Engineer: The target is a predicted redox protein from Bacillota: MDKTVDARGLLCPEPVLLTKKAIEKEKGGTIRVLVDNNAARENVTRLAKSLGWNITITTREDEYEIVLTK

The starting antibody Fv is: VH: QVQLVESGGGVVRPGRSLRLSCAASGFTFSSSYMNWVRQAPGKGLEWVAYISSRRGKQYYRDSVKGRFTISRDDSKNTLYLQMNSLRTEDTAVYYCARSDELESEDGNFTYAMGVWGLGTTVTVSS VL: DIVMTQSPLSLSVTPGEPASISCRSSQSLLDSLGGNFLDWYLQKPGHSPQLLIYLVSNRFSGVPDRFSGSGSGTEYTLKISRVEAEDVGVYYCMQALHIPYTFGQGTKLEIK

This is the structural model for those sequences.
């Protein structure tokens, strides 16, 4: 089941908080996280890795799509 | 030199409108999150709103929602605060501030307001 | 909204002596990555606020090392090891965990 977390326009730690909620709800599968700043990208990546998810990042201009899979 | 200069303050009666401007220079304005913070006479600081880079997503404290609009014009390097239906409790010095990306010694990232303007005074009185 | 409570609200210090300011939040400022989203600002008389400390204990650029911050969860402290005349002003803690961001009431530091 795919889930999208749109955290564009949010400063830390809000993107991490929203991502953690999605991870706890989905348990596995695919989660797409959209962010628009470097700190959010770095922090979401750290959270997801610490919880055992695989990470693929696509950059489009100054936005990032962070695809989490487990 | 990074600089923020506010303008547009004044004395107005309750129920009227005012538009504040914040002219930015010395940095890439379009890439920055920008804030308004106010301070009533003799009182503390109160965060009002921020606007995200480029897409311009807006977030407000509850007491100004529906009355205030934060906006940006990236072609003019200018931040705005449109204040409608002004109340006496909106009387304050209004500061614009840039959210700076900062890294801690532990590798955490945050944003904090590292650059501030000089402020512009809004007085709402009958 | 997260309520930030400072104490004392006013502090009078002899130059060269230490000062300590406490800040309490109505809920934990700890995020999932172990960060505590508490910042400190100083407003000198007649000036705009300036950032002093971010994420509890990290000094912003140009802030002297006599300023230090500590704490976690709901309780935080700003310390000045040796107060100087230039440190006069109002100190604010601010939580940056949840919108709306909220400041403490301020602590006015004066020289005796």
């Amino acid at each position: 089941m795919d889930k999208t977390v749109d955290a564009r326009g949010l400063l830390c730690p809000e993107p991490v908080l929203l991502t953690k909620k999605a991870i706890e709800k989905e348990k596995g599968g695919t989660i797409r996280v959209l962010v628009d700043n470097n700190a959010a990208r770095e922090n979401v990546t750290r959270l997801a890795k610490s919880l055992g998810w695989n990470i693929t990042i696509t950059t489009r201009e100054d936005e990032y799509e962070i695809v989490l899979t487990k | 030199q990074v600089q923020l200069v506010e303008s547009g303050g004044g004395v107005v009666r309750p129920g009227r409108s005012l538009r504040l401007s914040c002219a930015a220079s010395g940095f890439t304005f379009s890439s920055s999150y920008m804030n308004w913070v106010r301070q009533a006479p003799g009182k503390g600081l109160e965060w009002v709103a921020y606007i995200s880079s480029r897409r311009g997503k807006q977030y407000y404290r509850d007491s100004v929602k529906g009355r205030f609009t934060i906006s940006r014009d990236d072609s003019k390097n200018t931040l705005y605060l449109q204040m409608n239906s002004l109340r006496t409790e909106d009387t304050a010095v209004y500061y614009c501030a840039r959210s700076d990306e900062l890294e801690s010694e532990d590798g955490n990232f945050t944003y904090a307001m590292g650059v501030w303007g000089l402020g512009t005074t809004v007085t709402v009185s009958s | 909204d997260i309520v930030m409570t400072q104490s004392p609200l006013s502090l009078s210090v002899t130059p060269g002596e230490p000062a300590s300011i406490s800040c309490r939040s109505s809920q934990s400022l700890l995020d999932s990555l172990g960060g505590n989203f508490l910042d400190w600002y100083l407003q000198k008389p007649g000036h705009s606020p300036q950032l002093l400390i971010y994420l509890v204990s990290n000094r912003f650029s140009g802030v002297p090392d006599r300023f230090s911050g500590s704490g976690s969860g709901t309780e935080y402290t700003l310390k000045i090891s040796r107060v100087e005349a230039e440190d006069v002003g109002v100190y604010y803690c601010m939580q940056a965990l949840h919108i709306p961001y909220t400041f403490g009431q301020g602590t006015k530091l004066e020289i005796k």

Analyst: All structures and binding effects here are computed, not measured.

Engineer: Numbering sequentially along each chain, VH Tyr33 lies against target Gly9, Leu10, Leu11 and Asp36, hydrogen bonding to Asp36 and the Gly9 and Leu10 backbone. Would VH Y33F bind weaker or stronger?

Analyst: Weaker, the predictions say. Phenylalanine touches only target Gly9 and Leu11 and makes none of those bonds, so the hydroxyl probably matters.

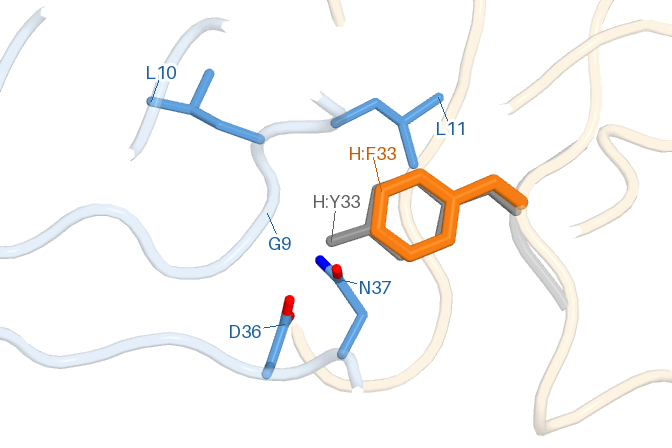
VH Y33F beside target Gly9, Leu10 and Asp36, with the old side chain gray, the new one orange and target residues blue. Throughout, dashed lines are the polar contacts of just the one model drawn; only those that persist from model to model count as bonds in the text.

Engineer: VH Tyr111 contacts target Leu11, Cys12, Asn37 and Ala39. Can I order Y111F without worrying about losing binding?

Analyst: Yes, binding is predicted to improve, and this design becomes the parent. Phenylalanine keeps the same contacts. This hydroxyl has no bonding partner on the target, so removing it may spare the cost of burying a polar group.

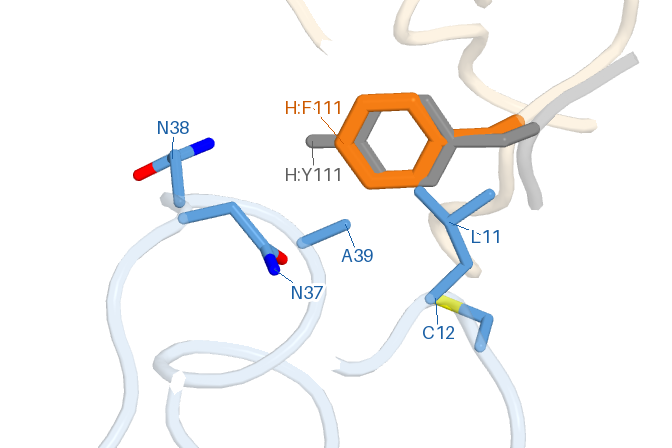
VH Y111F among target Leu11, Cys12, Asn37 and Ala39.

Engineer: VL Ser32, in CDR-L1, touches target Lys20. True or false: S32P would boost affinity.

Analyst: True, predicted affinity goes up, and the parent takes this change too. Proline reaches target Val16 and Leu17 as well as Lys20. Its nonpolar ring likely suits that helix face and may also steady the loop.

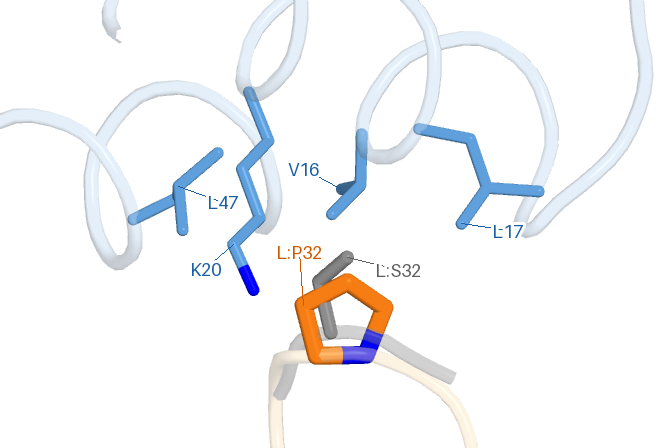
VL S32P with target Val16, Leu17 and Lys20.

Engineer: VH Tyr50 rests on target Leu11 and hydrogen bonds to the Gly9 and Leu11 backbone. Is Y50W a poorer binder than the parent?

Analyst: Yes, far poorer in the model. Tryptophan touches target Leu10 and Leu11 without those bonds, and VH Tyr33 loses its own bonds to the target backbone. The larger ring probably disturbs how both positions meet this loop.

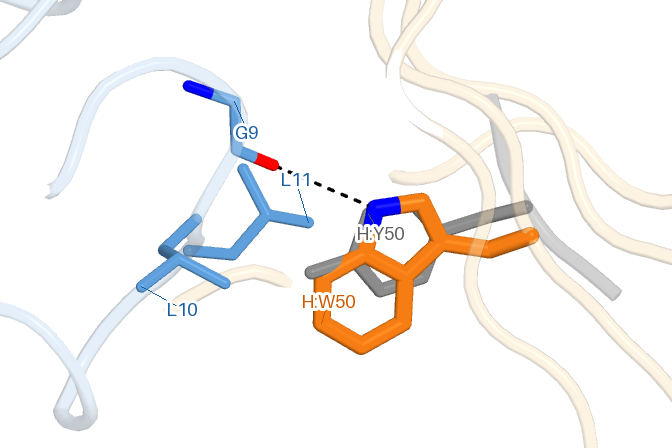
VH Y50W against target Gly9, Leu10 and Leu11.

Engineer: Take VH Y33M, S53N, K57E and E101H together. Tyr33 holds the target's Gly9 loop, and Ser53 grazes target Asp36. Lys57 pairs with target Asp6 and bonds to the Arg8 backbone, while Glu101 meets target Asn38 and bonds to the Ala39 backbone. How does this design fare?

Analyst: It is predicted to fare far worse. Methionine keeps only target Leu11, glutamate only Gly9 and histidine only Ala39, while asparagine still grazes Asp36. Losing so much polar bonding is the likely cause, though no single change can be blamed.

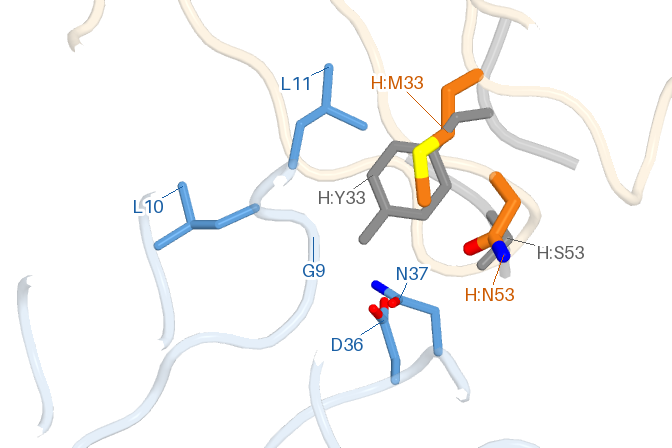
VH Y33M and S53N near target Gly9, Leu11 and Asp36.

Engineer: Suppose we revert with VH F111Y and VL P32S, at target Leu11 and the Val16 helix respectively, and add VL G35N and A96T. Gly35 has no stable contact, and Ala96 skims target Cys12 and Pro13. Weaker than the parent, or stronger?

Analyst: Weaker, as modelled. Serine gives up target Val16 and Leu17, the other changed positions keep their contacts, and VH Lys57 loses its salt bridge to target Asp6. Undoing two favorable changes plausibly explains the drop.

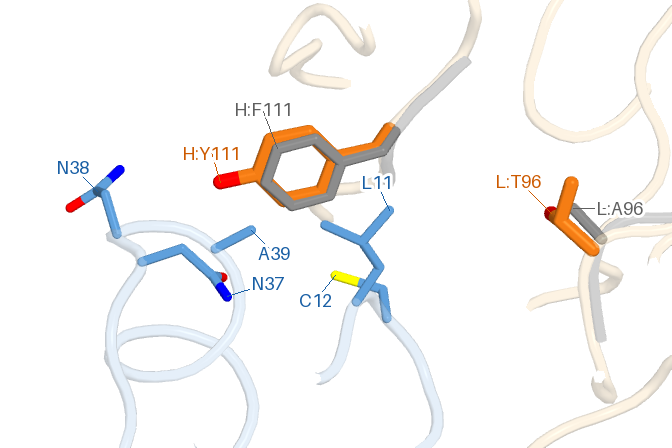
VH F111Y and VL A96T with target Leu11, Cys12 and Asn37.

Engineer: VH Tyr33 bonds to target Gly9, Leu10 and Asp36. Can I order Y33W without losing binding?

Analyst: No, binding is expected to drop. Tryptophan covers target Gly9, Leu11 and Asp36 but forms no hydrogen bonds there. Aromatic bulk apparently cannot replace a well placed hydroxyl.

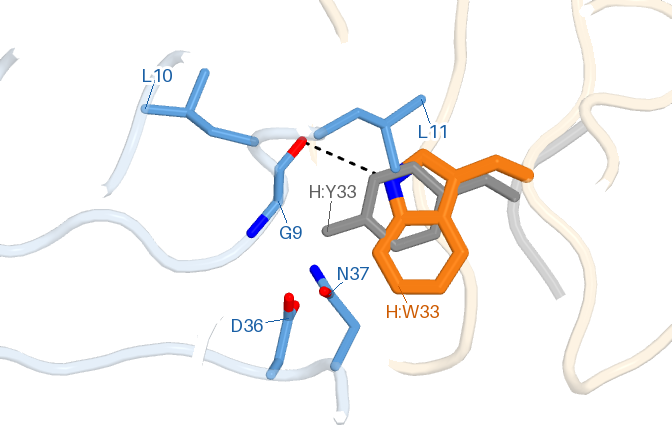
VH Y33W beside target Gly9, Leu11 and Asp36.

Engineer: VH Ser52, in CDR-H2, sits against target Gly9. True or false: S52K would raise affinity.

Analyst: False; computed affinity falls sharply. Lysine gains a salt bridge to target Asp36, but VH Tyr33 loses its bonds to the target's Gly9 and Leu10 backbone. The long side chain may crowd this spot, costing more than the new charge pair returns.

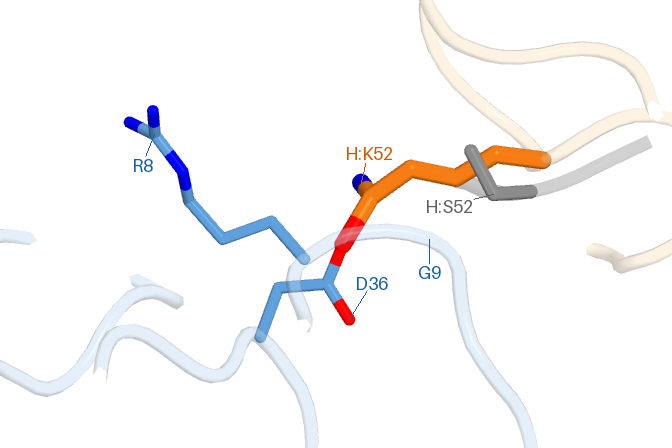
VH S52K with target Arg8, Gly9 and Asp36.

Engineer: VH Y33H puts a smaller polar ring where tyrosine links the target's Gly9 loop to Asp36. Is it a poorer binder?

Analyst: Yes, it is predicted to be much poorer. Histidine touches only target Leu11, and VH Tyr50 and Phe109 lose bonds to target Leu11 and Asn43, respectively. Histidine is probably too short to reach the tyrosine's partners.

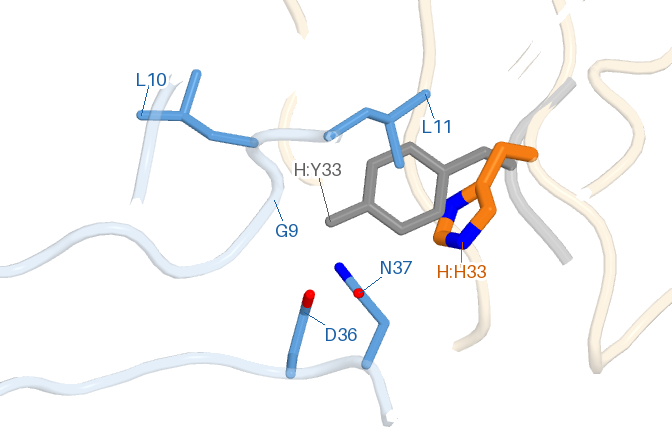
VH Y33H near target Gly9, Leu11 and Asp36.

Engineer: Now combine VH R54Y, R55N and F109W with VL F37L. The arginines pair with target Asp62 and Glu63, respectively. VH Phe109 lies on target Ala39 and Glu42, its backbone bonding to Asn43, and VL Phe37 covers target Cys12 and Pro13. How does it fare?

Analyst: About equally in the predictions, so the parent stays. Both salt bridges go, but tyrosine bonds to target Arg8 and contacts Gly9, Asp36 and Glu63. Asparagine makes no lasting contact, tryptophan preserves its position's contacts, and leucine keeps only target Pro13. Gains and losses may cancel.

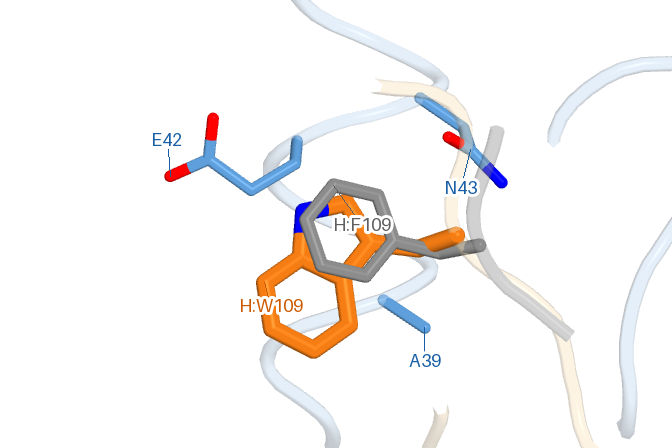
VH F109W against target Ala39, Glu42 and Asn43.

Engineer: VL Asp31 touches target Pro13. Would D31I bind weaker or stronger than the parent?

Analyst: Probably neither; predicted binding is roughly equal, and the change is not kept. Isoleucine adds target Leu17, but neighboring VL Pro32 loses target Val16 and Leu17. It seems to trade one nonpolar contact for others.

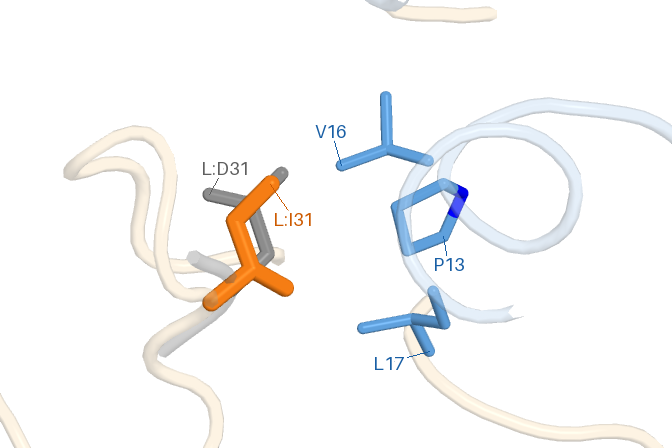
VL D31I with target Pro13, Val16 and Leu17.

Engineer: VH Ser53 only brushes target Asp36. Can I order S53F without sacrificing binding?

Analyst: Yes, binding is expected to hold steady, though the parent keeps serine. Phenylalanine reaches target Asp62, and VH Arg54 adds contact with target Glu61 and Glu63. VH Tyr33 loses its bonds to the target backbone but gains one to target Asn37, so the new contacts may compensate.

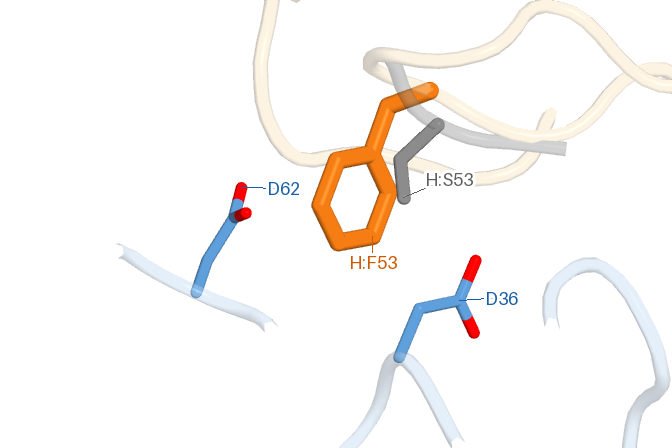
VH S53F near target Asp36 and Asp62.

Engineer: Back to VL Asp31, next to target Pro13. True or false: D31L would boost affinity.

Analyst: False; modelled affinity goes down. Leucine touches target Pro13, Val16 and Leu17, but VL Pro32 loses the latter two, and VH Tyr50 loses its bond to target Gly9. Like isoleucine, leucine seems to compete with the proline, and its different shape may disturb the fit more.

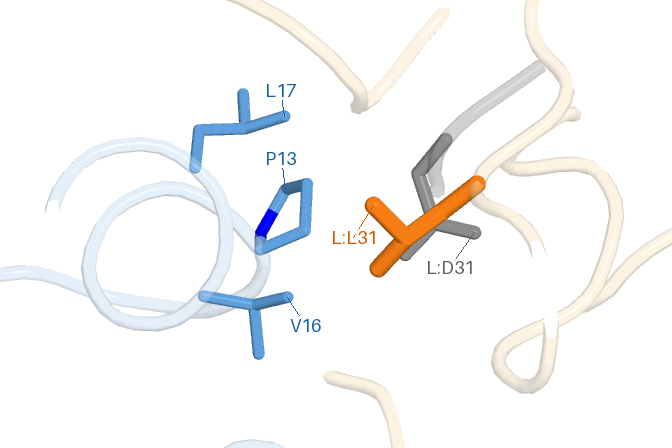
VL D31L beside target Pro13, Val16 and Leu17.

Engineer: Consider VH E101P and F109V with VL P32S and A96T. VH Glu101 and Phe109 grip the target helix around Ala39, VL Pro32 covers target Val16, Leu17 and Lys20, and VL Ala96 skims target Cys12 and Pro13. Is this a poorer binder?

Analyst: Yes, far poorer by prediction. No reliable bound arrangement emerges, so there are no new contacts to explain the result or single out a change.

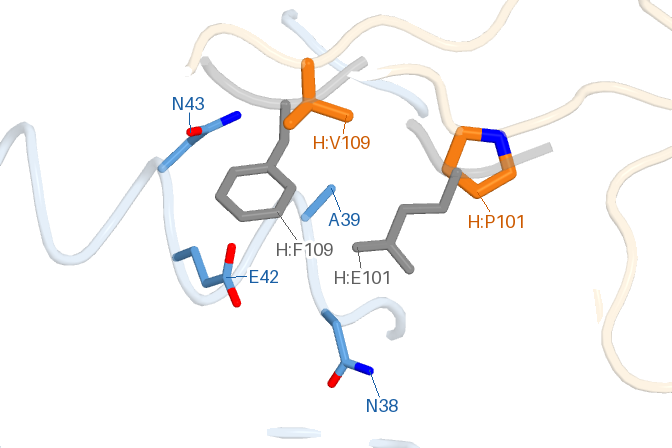
VH F109V and E101P with target Asn38, Ala39, Glu42 and Asn43.

Engineer: VH Y33Q offers an amide where tyrosine bonds to target Gly9, Leu10 and Asp36. Briefly, how does it compare with the parent?

Analyst: It fares far worse in the model. Glutamine retains only target Leu11, and VH Tyr50 and Phe109 lose the same bonds as with histidine. A polar group seems of little use here without tyrosine's reach and rigidity.

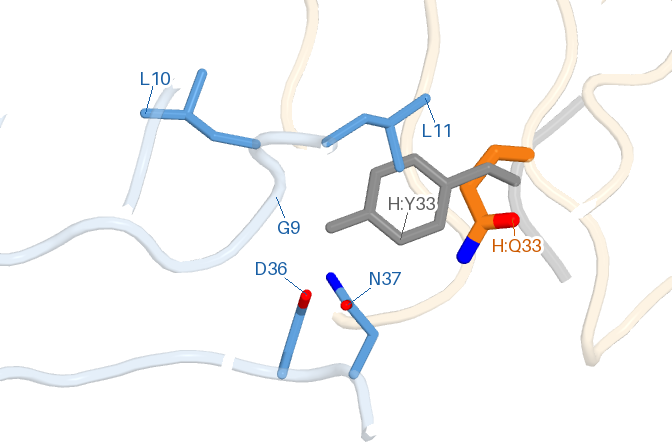
VH Y33Q alongside target Gly9, Leu10, Leu11 and Asp36.

Engineer: What about VL G35N, A96V, L97F and H98S? Gly35 has no regular partner, Ala96 skims target Cys12 and Pro13, Leu97 rests on target Pro13, and His98 grazes target Glu14 and Leu17. Weaker or stronger?

Analyst: Stronger, by prediction, and all four changes pass into the parent. Phenylalanine spans target Pro13 and Leu17, valine and serine touch only lightly, and asparagine stays unengaged. The broader nonpolar contact may outweigh losses elsewhere, including the VH Tyr50 bond to target Leu11, but no design isolates L97F.

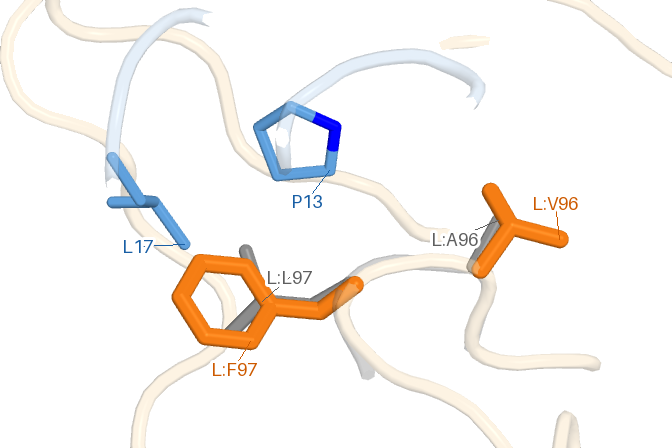
VL L97F and A96V with target Pro13 and Leu17.

Engineer: In this parent, VH Arg54 pairs with target Glu61 and Asp62, VH Tyr59 touches target Leu10, and VH Phe111 meets target Leu11, Asn37 and Ala39. VL Pro32 covers the target's Val16 helix. Can I safely order VH R54W, Y59V and F111M with VL P32A?

Analyst: No, predicted binding drops. Tryptophan makes only glancing contact, valine loses target Leu10, and alanine keeps only target Lys20, although methionine retains its position's partners. Lost salt bridges and packing could both contribute.

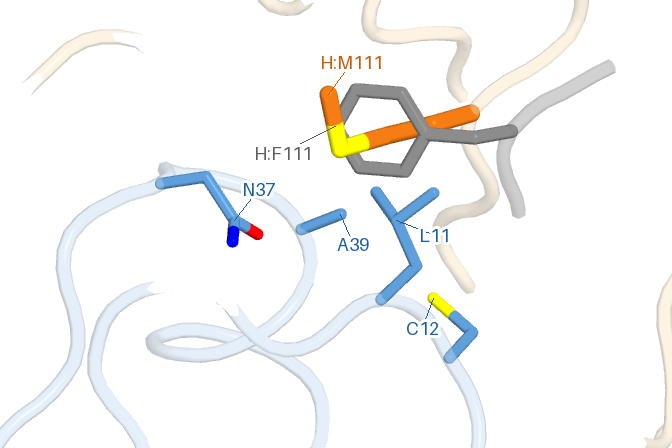
VH F111M among target Leu11, Cys12, Asn37 and Ala39.

Engineer: VH Tyr33 still bonds to target Gly9, Leu10 and Asp36. True or false: Y33K would increase affinity.

Analyst: False; computed affinity goes down. Lysine lies against target Leu11 and Asn37 without forming a salt bridge to Asp36. Losing the tyrosine's hydrogen bonds is again the likely reason.

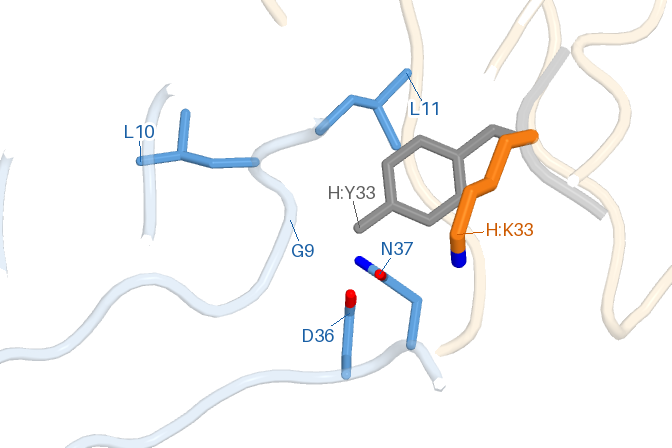
VH Y33K near target Leu11, Asp36 and Asn37.

Engineer: Which design is best overall?

Analyst: The one carrying VH Y111F and VL S32P, G35N, A96V, L97F and H98S. It is predicted to bind far better than the start, with a confidently modelled interface: VH: QVQLVESGGGVVRPGRSLRLSCAASGFTFSSSYMNWVRQAPGKGLEWVAYISSRRGKQYYRDSVKGRFTISRDDSKNTLYLQMNSLRTEDTAVYYCARSDELESEDGNFTFAMGVWGLGTTVTVSS VL: DIVMTQSPLSLSVTPGEPASISCRSSQSLLDPLGNNFLDWYLQKPGHSPQLLIYLVSNRFSGVPDRFSGSGSGTEYTLKISRVEAEDVGVYYCMQVFSIPYTFGQGTKLEIK

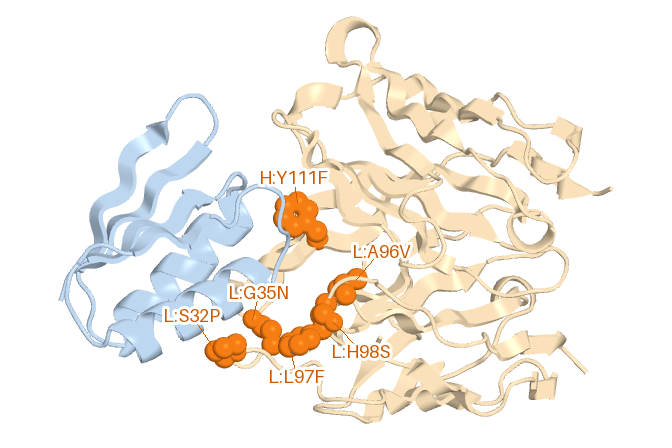
The final complex, with the target pale blue, the binder pale orange and side chains that differ from the start as orange spheres.

Engineer: What does this target want from a binder?

Analyst: The predictions favor tyrosines at VH 33 and 50, bonding to the backbone of the target's Gly9 loop, with a small serine at VH 52. At VH 111, where a hydroxyl finds no target partner, they prefer phenylalanine. On the target patch of Pro13, Val16 and Leu17, they favor nonpolar rings: VL Pro32 and, less certainly, VL Phe97.

Around that core, the favored design sets basic VH Arg54, Arg55 and Lys57 against target Glu61, Asp62, Glu63 and Asp6, although one design replaces both arginines without a net loss. VH Glu101 and the aromatic VH Phe109 hold the target's Ala39 helix.

The predictions argue against replacing VH Tyr33, putting tryptophan at VH 50 or lysine at VH 52, and adding nonpolar bulk at VL 31, which seems only to take contacts from its neighbor.